# Mutating a minibinder against a Nocardia integrative and conjugative element protein

A site that combines exposed strand edges with the face of a helix poses a mixed chemical problem. Backbone groups need hydrogen-bond partners, hydrophobic side chains need cover, and nearby charges need either water or a suitable neighbour. The target here, an integrative and conjugative element protein of the TIGR02256 family from Nocardia, presented such a site.

Target sequence, possibly one domain of the protein: MTYRINNTAIETIAKTAQQSRDGLETGGILLGIDHSGDVLITSAGTPGPNARRASHSFHRDLDHANQLSTLAWHTDGSQWIGEWHTHPSQDLRPSELDLTSYLRHVHDPELRLDRFIAIIVGLTAQQNVRMQTWIVTRTHVRSASLLISEADPH

Starting minibinder, 69 residues: MRKYREKNYSIIVVEDGEFLLFNFKDDEEDTMEIFAVNIENLKELSDEEKDKIIREYIKEIVKELEKRR

Predicted complex (target, then binder):
Amino acid sequence: MTYRINNTAIETIAKTAQQSRDGLETGGILLGIDHSGDVLITSAGTPGPNARRASHSFHRDLDHANQLSTLAWHTDGSQWIGEWHTHPSQDLRPSELDLTSYLRHVHDPELRLDRFIAIIVGLTAQQNVRMQTWIVTRTHVRSASLLISEADPH
Amino acid sequence: MRKYREKNYSIIVVEDGEFLLFNFKDDEEDTMEIFAVNIENLKELSDEEKDKIIREYIKEIVKELEKRR
């Protein structure tokens, strides 16, 4: 199994995280293509105007996320494959609340997800962005490595 | 992209706009972490200036990663 992320998705996550300096979590959905264990995260969503942000939780703007999912599908067939959000604490492990949500997704028969991808994000004191990736299946949660996919330079 | 090594890490650095994106691969544990660093006016820096900045960040990040081993 290989896990890749487009550099542009990282840029969106990093810019969004760096703009969120109020001690509240921010985040969005992850969009990508999953071909039997070869995963490419093609884009990351922004939170949207109606996201509910708190110091220890993040709830996405559903209308915004649906619009992003529709656009991704029409652009390159990308689908909703996960989520990202920041932890102001710098602890990049999913909380128990996070894990409950992720497990609910992979156990939902209507969603038909074999895995859910979570990226937990932190900012250092120098405002650099750190990311840790977690793969949630019905049977386990583990950390995973992401390889950066380079887009064509301009 | 640029390739570097520091201690037990293999590092790939990708320039994207004003970001330097780092992939740190721990050769012993086969794990990889991503860091994104914003550098003001990155495109205006020479290759030598970018290399110096990248090496300084690599040393700092490796120091932090080693605290977690």

At the start, the binder's fourth strand paired with the backbone of target Val129 and Met131. Its second and third strands faced the target helix that carries Asn7 through Gln18, and also reached target Leu146, Ile148 and Glu150.

All structures and binding effects described here were predicted by computation, and none was measured. Each step mutated the baseline, meaning the best design up to that point, and was compared with it.

## Step 1: Asn23His and Met32Tyr

Together, Asn23His and Met32Tyr scored below the baseline and were dropped. On the binder's third strand, Asn23 had hydrogen-bonded to the backbone of target Leu146 and Ile148, while Met32 on the fourth had rested against target Ser145 and Leu147. The variant could not be placed reliably, and neither mutation could be blamed separately.

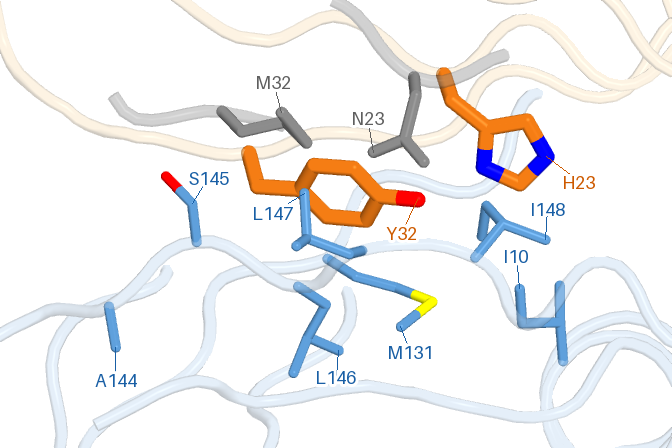
Asn23His and Met32Tyr near target Ile10, Met131 and Ala144 through Ile148, with old side chains gray, new ones orange and target residues blue. Each close-up shows one of several predicted models, with close polar atoms joined by dashes; some don't hold up in repeat predictions, and the text doesn't count them.

## Step 2: Phe19Tyr

Phe19Tyr came out ahead in the prediction and entered the baseline. This third-strand ring still lay across target Glu11, Ala14, Lys15 and Gln18, but now also hydrogen-bonded to Gln18. Tyrosine probably suited this partly polar surface by adding a hydroxyl while keeping the aromatic packing. Binder Glu60 also gained a hydrogen bond and packing with target Gln126.

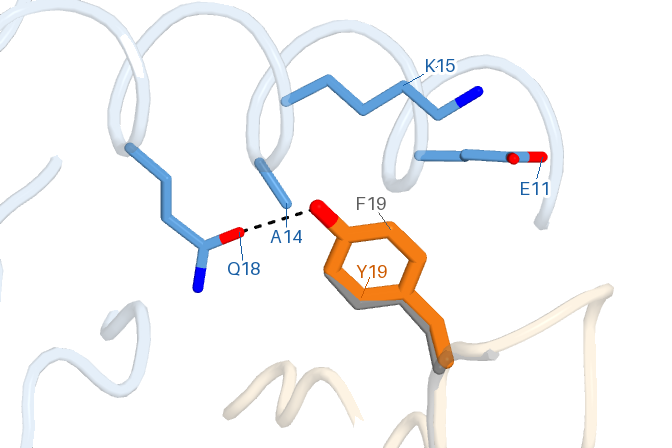
Phe19Tyr beside target Glu11, Ala14, Lys15 and Gln18.

## Step 3: Glu33Asp

Glu33Asp scored about level with the baseline and was not kept. The fourth-strand glutamate had only grazed target Arg130 and Gln132, whereas aspartate formed a salt bridge with Arg130. Exposed ion pairs often barely repay the cost of displacing water, which may have applied here.

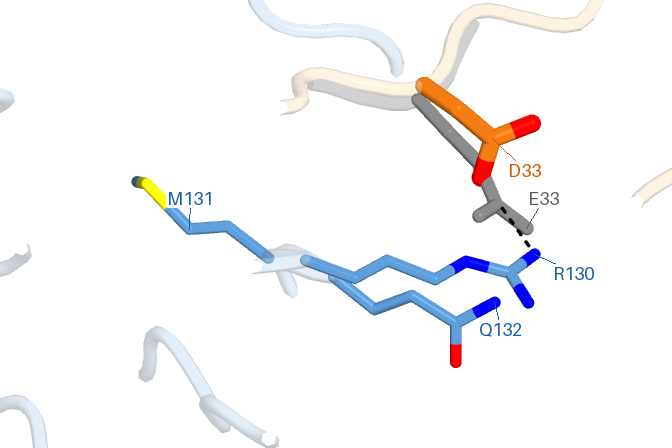
Glu33Asp with target Arg130, Met131 and Gln132.

## Step 4: Phe35Ile

Phe35Ile was expected to help binding and was carried forward. Both side chains leaned on target Arg130, and binder Glu60 lost its packing against target Gln126, so the contacts did not explain the gain. Isoleucine's branched shape favors strand conformations and may have steadied the fourth strand.

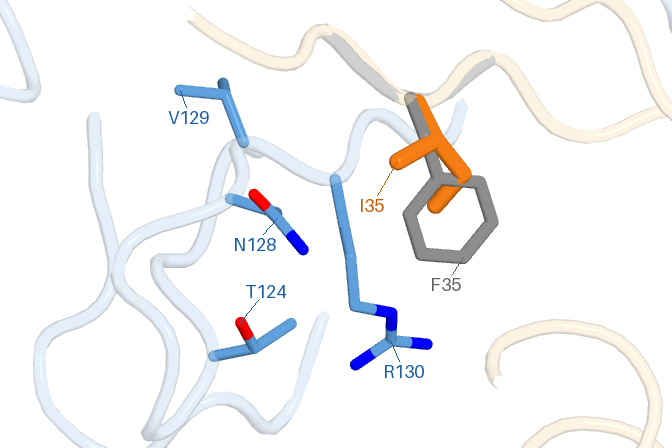
Phe35Ile near target Thr124, Asn128, Val129 and Arg130.

## Step 5: Asp16Asn and Arg68Leu

Combining Asp16Asn with Arg68Leu put the design far behind in the prediction, and the baseline stood. The pair removed two like-charge encounters: the binder's second-strand Asp16 with target Glu11, and its helical Arg68 with target Arg130. Asn16 even added a hydrogen bond to Glu11. However, packing on both target residues receded, as did that of binder Ile34 on target Met131, and these losses may have outweighed the electrostatic relief.

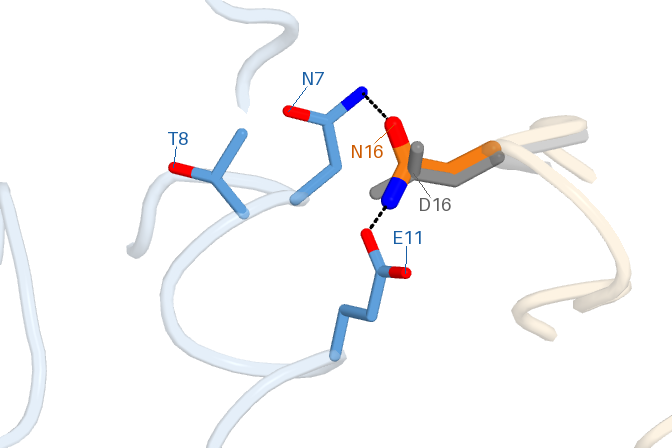
Asp16Asn beside target Asn7, Thr8 and Glu11.

## Step 6: Tyr19Val and Asp30Gln

The variant with Tyr19Val and Asp30Gln scored far below the baseline and was discarded. No dependable binding arrangement emerged. Valine lacks the reach and hydroxyl with which Tyr19 had engaged the target helix, while binder Asp30, in a loop, had only brushed target Ser145. Losing the ring was the likelier cause, though this was not isolated.

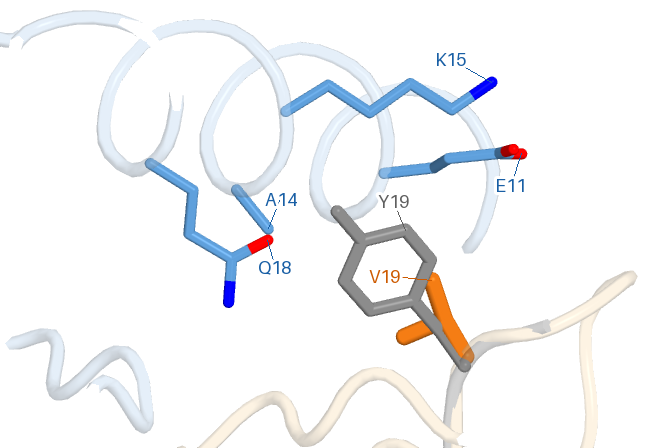
Tyr19Val laid onto the earlier design's pose, with target Glu11, Ala14, Lys15 and Gln18.

## Step 7: Glu33Asp and Asn38Arg

Glu33Asp, now paired with Asn38Arg, scored above the baseline, and both fourth-strand mutations were kept. By this stage binder Glu33 had a salt bridge with target Arg130, whereas Asp33 made no lasting contact. Binder position 38 skimmed target Gln18 before and after, and binder Ile34 lost its packing on target Met131. These contacts left the improvement unexplained.

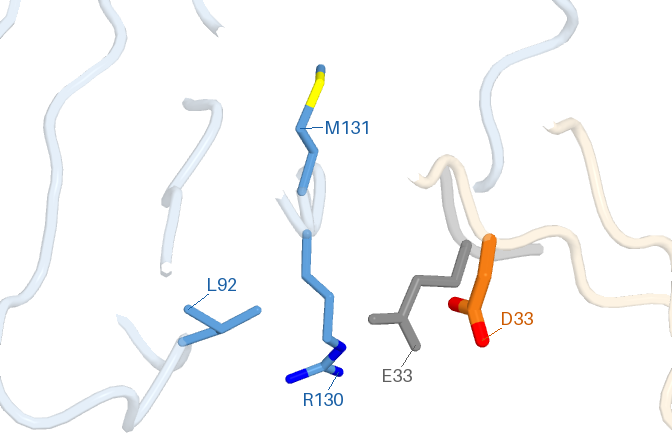
Glu33Asp near target Leu92, Arg130 and Met131.

## Step 8: Met32Tyr

On its own, Met32Tyr came out ahead in the prediction and joined the baseline. Tyrosine retained the backbone hydrogen bond to target Ser145 and the packing on Ser145 and Leu147, and extended it to Leu146. Binder Ile34 also settled back against target Met131. The broad ring probably covered this stretch more fully than the slender methionine had.

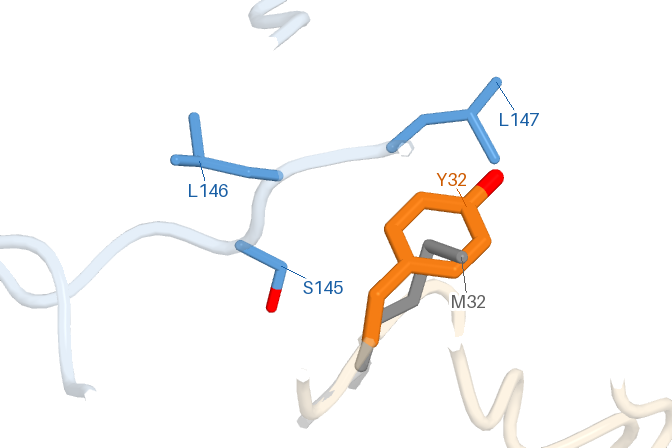
Met32Tyr against target Ser145, Leu146 and Leu147.

## Step 9: Leu21Phe

Leu21Phe was expected to hurt binding severely and was rejected. The third-strand leucine had fitted against target Asn7 and Ile10, and phenylalanine reached Glu11 as well. Meanwhile, binder Asp16 lost its hydrogen bond to Asn7 and its packing on Glu11, suggesting that the bulkier ring disturbed its neighbours despite new contacts elsewhere.

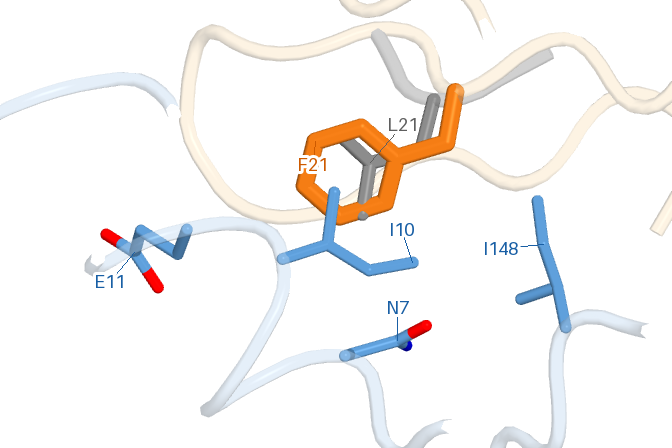
Leu21Phe among target Asn7, Ile10, Glu11 and Ile148.

## Step 10: Glu56Lys and Arg68Leu

With Glu56Lys and Arg68Leu in its helix, the binder scored below the baseline, so neither was retained. Position 56 had no persistent target contact in either form. Leu68 removed the like charge near target Arg130 but hardly reached that residue, and binder Tyr32 slipped off target Leu146. The two mutations' effects could not be separated.

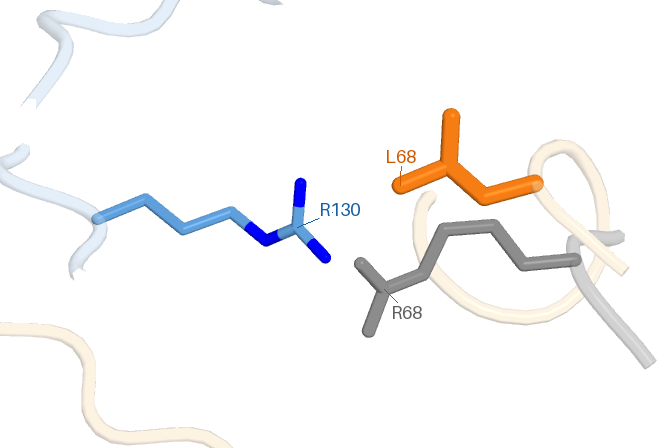
Arg68Leu near target Arg130.

## Step 11: Asn23Phe

Asn23Phe came out far behind in the prediction, leaving the baseline intact. The ring touched target Ile10 and Ile148 but could not replace asparagine's hydrogen bonds to the backbone of target Leu146 and Ile148. Covering polar backbone groups without satisfying them is usually costly, and probably was here.

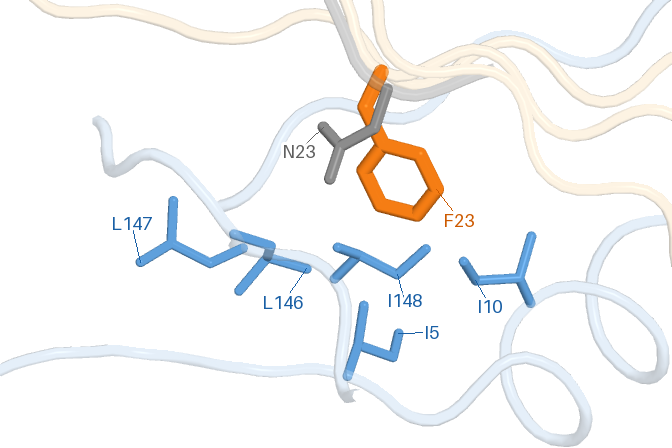
Asn23Phe with target Ile5, Ile10 and Leu146 through Ile148.

## Step 12: Phe22Met

Phe22Met scored below the baseline and was set aside. Both residues made only glancing contact with target Ile148, so direct packing offered little explanation. The third-strand phenylalanine may instead have supported the binder's own fold.

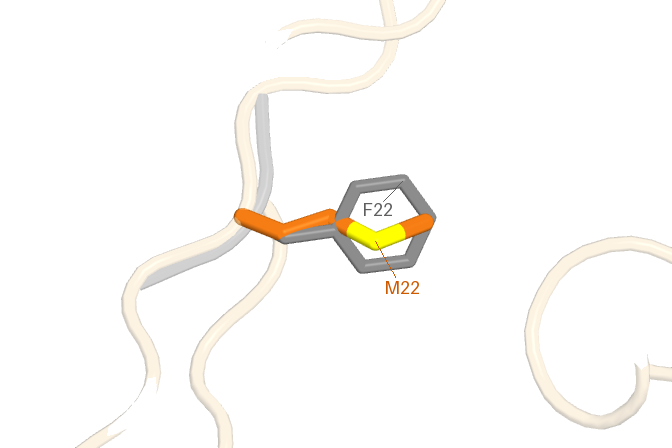
Phe22Met, with no target residue close enough to be drawn.

## Step 13: Asp16Asn

Taken alone, Asp16Asn was expected to hurt binding, and aspartate stayed. The amide hydrogen-bonded to both target Asn7 and Glu11, but no longer packed on Glu11, and binder Val14 lost touch with Asn7. As in step 5, exchanging an apparent repulsion for a hydrogen bond brought no predicted benefit.

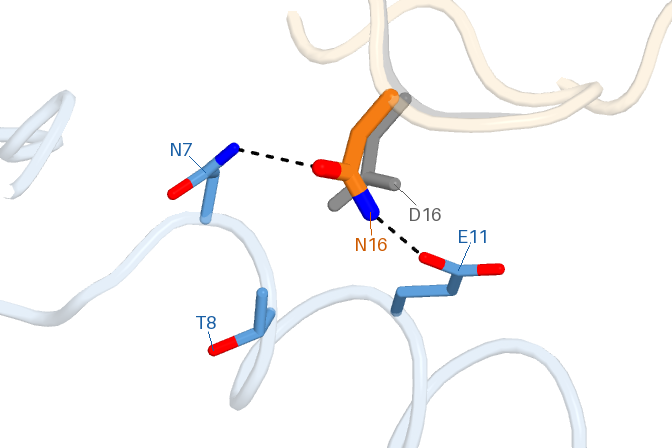
Asp16Asn facing target Asn7, Thr8 and Glu11.

## Step 14: Arg68Phe

Arg68Phe fell behind in the prediction and was not adopted. It removed the positive charge near target Arg130 but found no stable contact of its own. Binder Tyr32 lost its packing on target Leu146, as in step 10, hinting that arginine contributed indirectly.

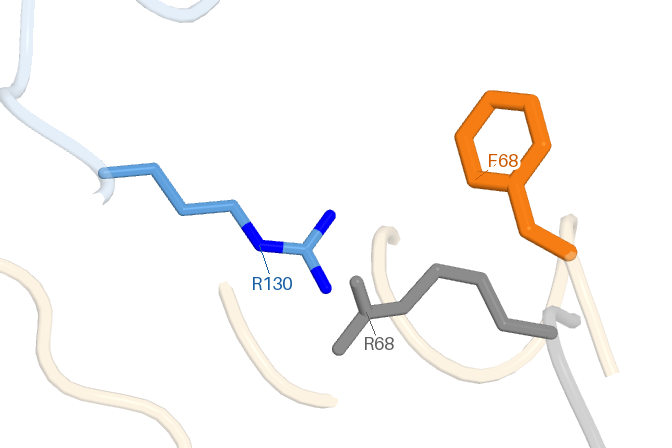
Arg68Phe near target Arg130.

## Step 15: Asn23Asp

Asn23Asp scored far below the baseline and was dropped. Aspartate kept a hydrogen bond to the backbone of target Ile148 but lost the one to Leu146. Although similar in size to asparagine, its charged side chain can only accept hydrogen bonds, so this spot probably needed a neutral group that could also donate.

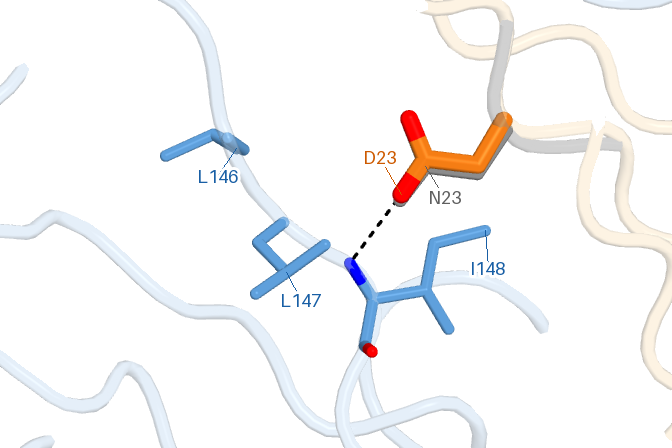
Asn23Asp beside target Leu146, Leu147 and Ile148.

## Step 16: Asp16Tyr

Asp16Tyr left the prediction essentially unchanged, and the baseline was retained. Tyrosine gave up the hydrogen bond to target Asn7 but spread across Asn7, Thr8 and Glu11. A negative charge therefore seemed dispensable. Packing on Glu11, shared by aspartate and tyrosine but not asparagine, may have mattered more.

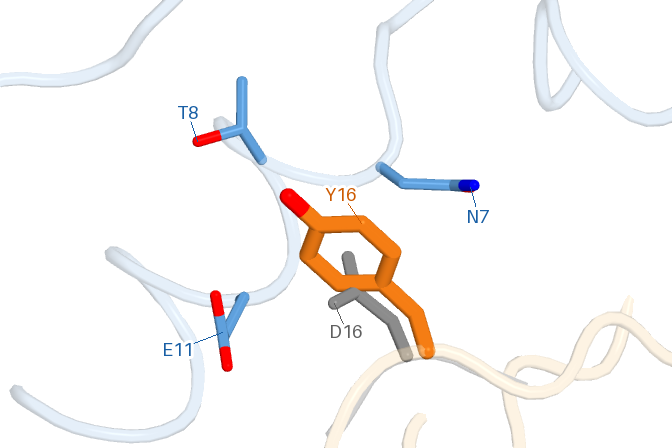
Asp16Tyr against target Asn7, Thr8 and Glu11.

## Step 17: Ala36Thr

Ala36Thr was expected to hurt binding greatly and was discarded. The fourth-strand alanine had paired backbone to backbone with target Val129, and the variant yielded no trustworthy placement. There may have been too little room for a branched side chain.

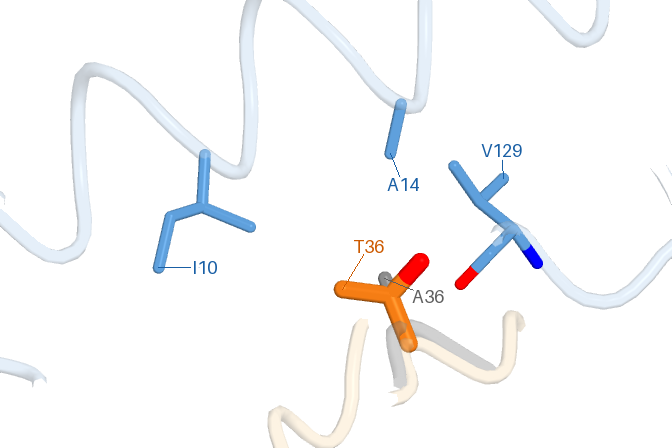
Ala36Thr laid onto the earlier design's pose, with target Ile10, Ala14 and Val129.

## Step 18: Asn23His

By itself, Asn23His scored far below the baseline and was rejected. The binder's position became uncertain, perhaps because the larger ring could not reproduce asparagine's hydrogen-bond geometry. Since Met32Tyr alone had helped in the prediction, histidine was the likely liability in step 1.

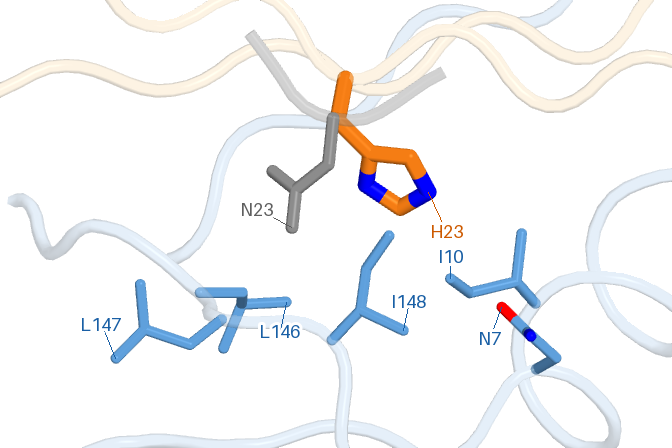
Asn23His near target Asn7, Ile10 and Leu146 through Ile148.

## Step 19: Ala36Leu

Ala36Leu came out far behind in the prediction, so alanine remained. The binder shifted, with Leu36 meeting target Lys15 and the backbone bond to target Val129 gone. Binder Tyr19 lost its packing on target Ala14 and its hydrogen bonds to Gln18 and the Lys15 backbone. Together with the threonine result, this suggested a tight size limit.

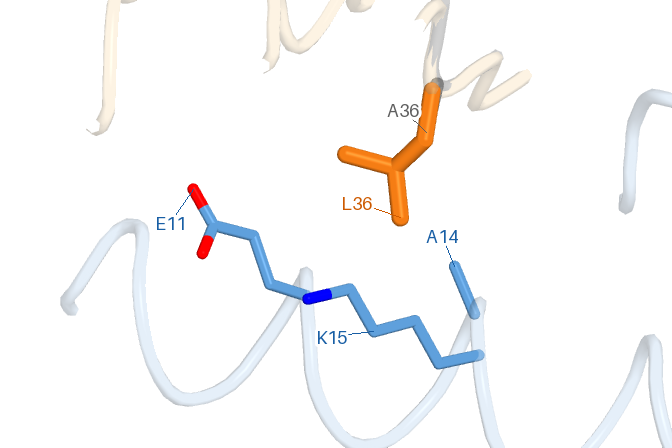
Ala36Leu with the old binder laid onto the new pose, beside target Glu11, Ala14 and Lys15.

## The final design

The best design was the baseline set in step 8, carrying Phe19Tyr, Met32Tyr, Glu33Asp, Phe35Ile and Asn38Arg. It scored far above the starting binder, and its interface was predicted with confidence.

Final sequence: MRKYREKNYSIIVVEDGEYLLFNFKDDEEDTYDIIAVRIENLKELSDEEKDKIIREYIKEIVKELEKRR

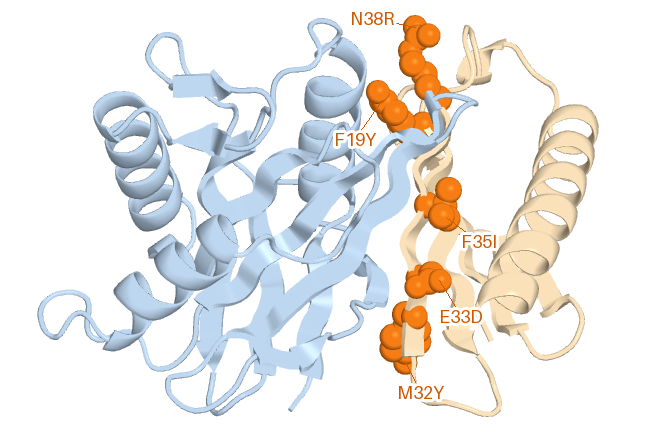
The whole final complex, with the target pale blue, the binder pale orange and side chains that differ from the start as orange spheres.

## What this target wants from a binder

The predictions favored a binder strand lying close along the target's strand edge. Small Ala36 paired with target Val129, Ile35 rested on target Arg130, and Ile34, which was never varied, covered target Ile10, Met131, Leu146 and Ile148. They also favored a neutral amide at binder position 23 to satisfy the target backbone, and tyrosines at 19 and 32 to cover the target helix and Ser145 through Leu147, respectively.

Leucine suited binder position 21 better than phenylalanine, and position 16 accepted aspartate or tyrosine. Binder Phe22 and Arg68 were best left alone, while Asp33 and Arg38 were favored as a pair for unclear reasons.

The predictions weighed most heavily against extra bulk at binder positions 21 and 36, every replacement tried for Asn23, and probably loss of the ring at 19. Removing a like-charge encounter never improved predicted binding, whereas modestly extending side chains that already fitted, at 19 and 32, did.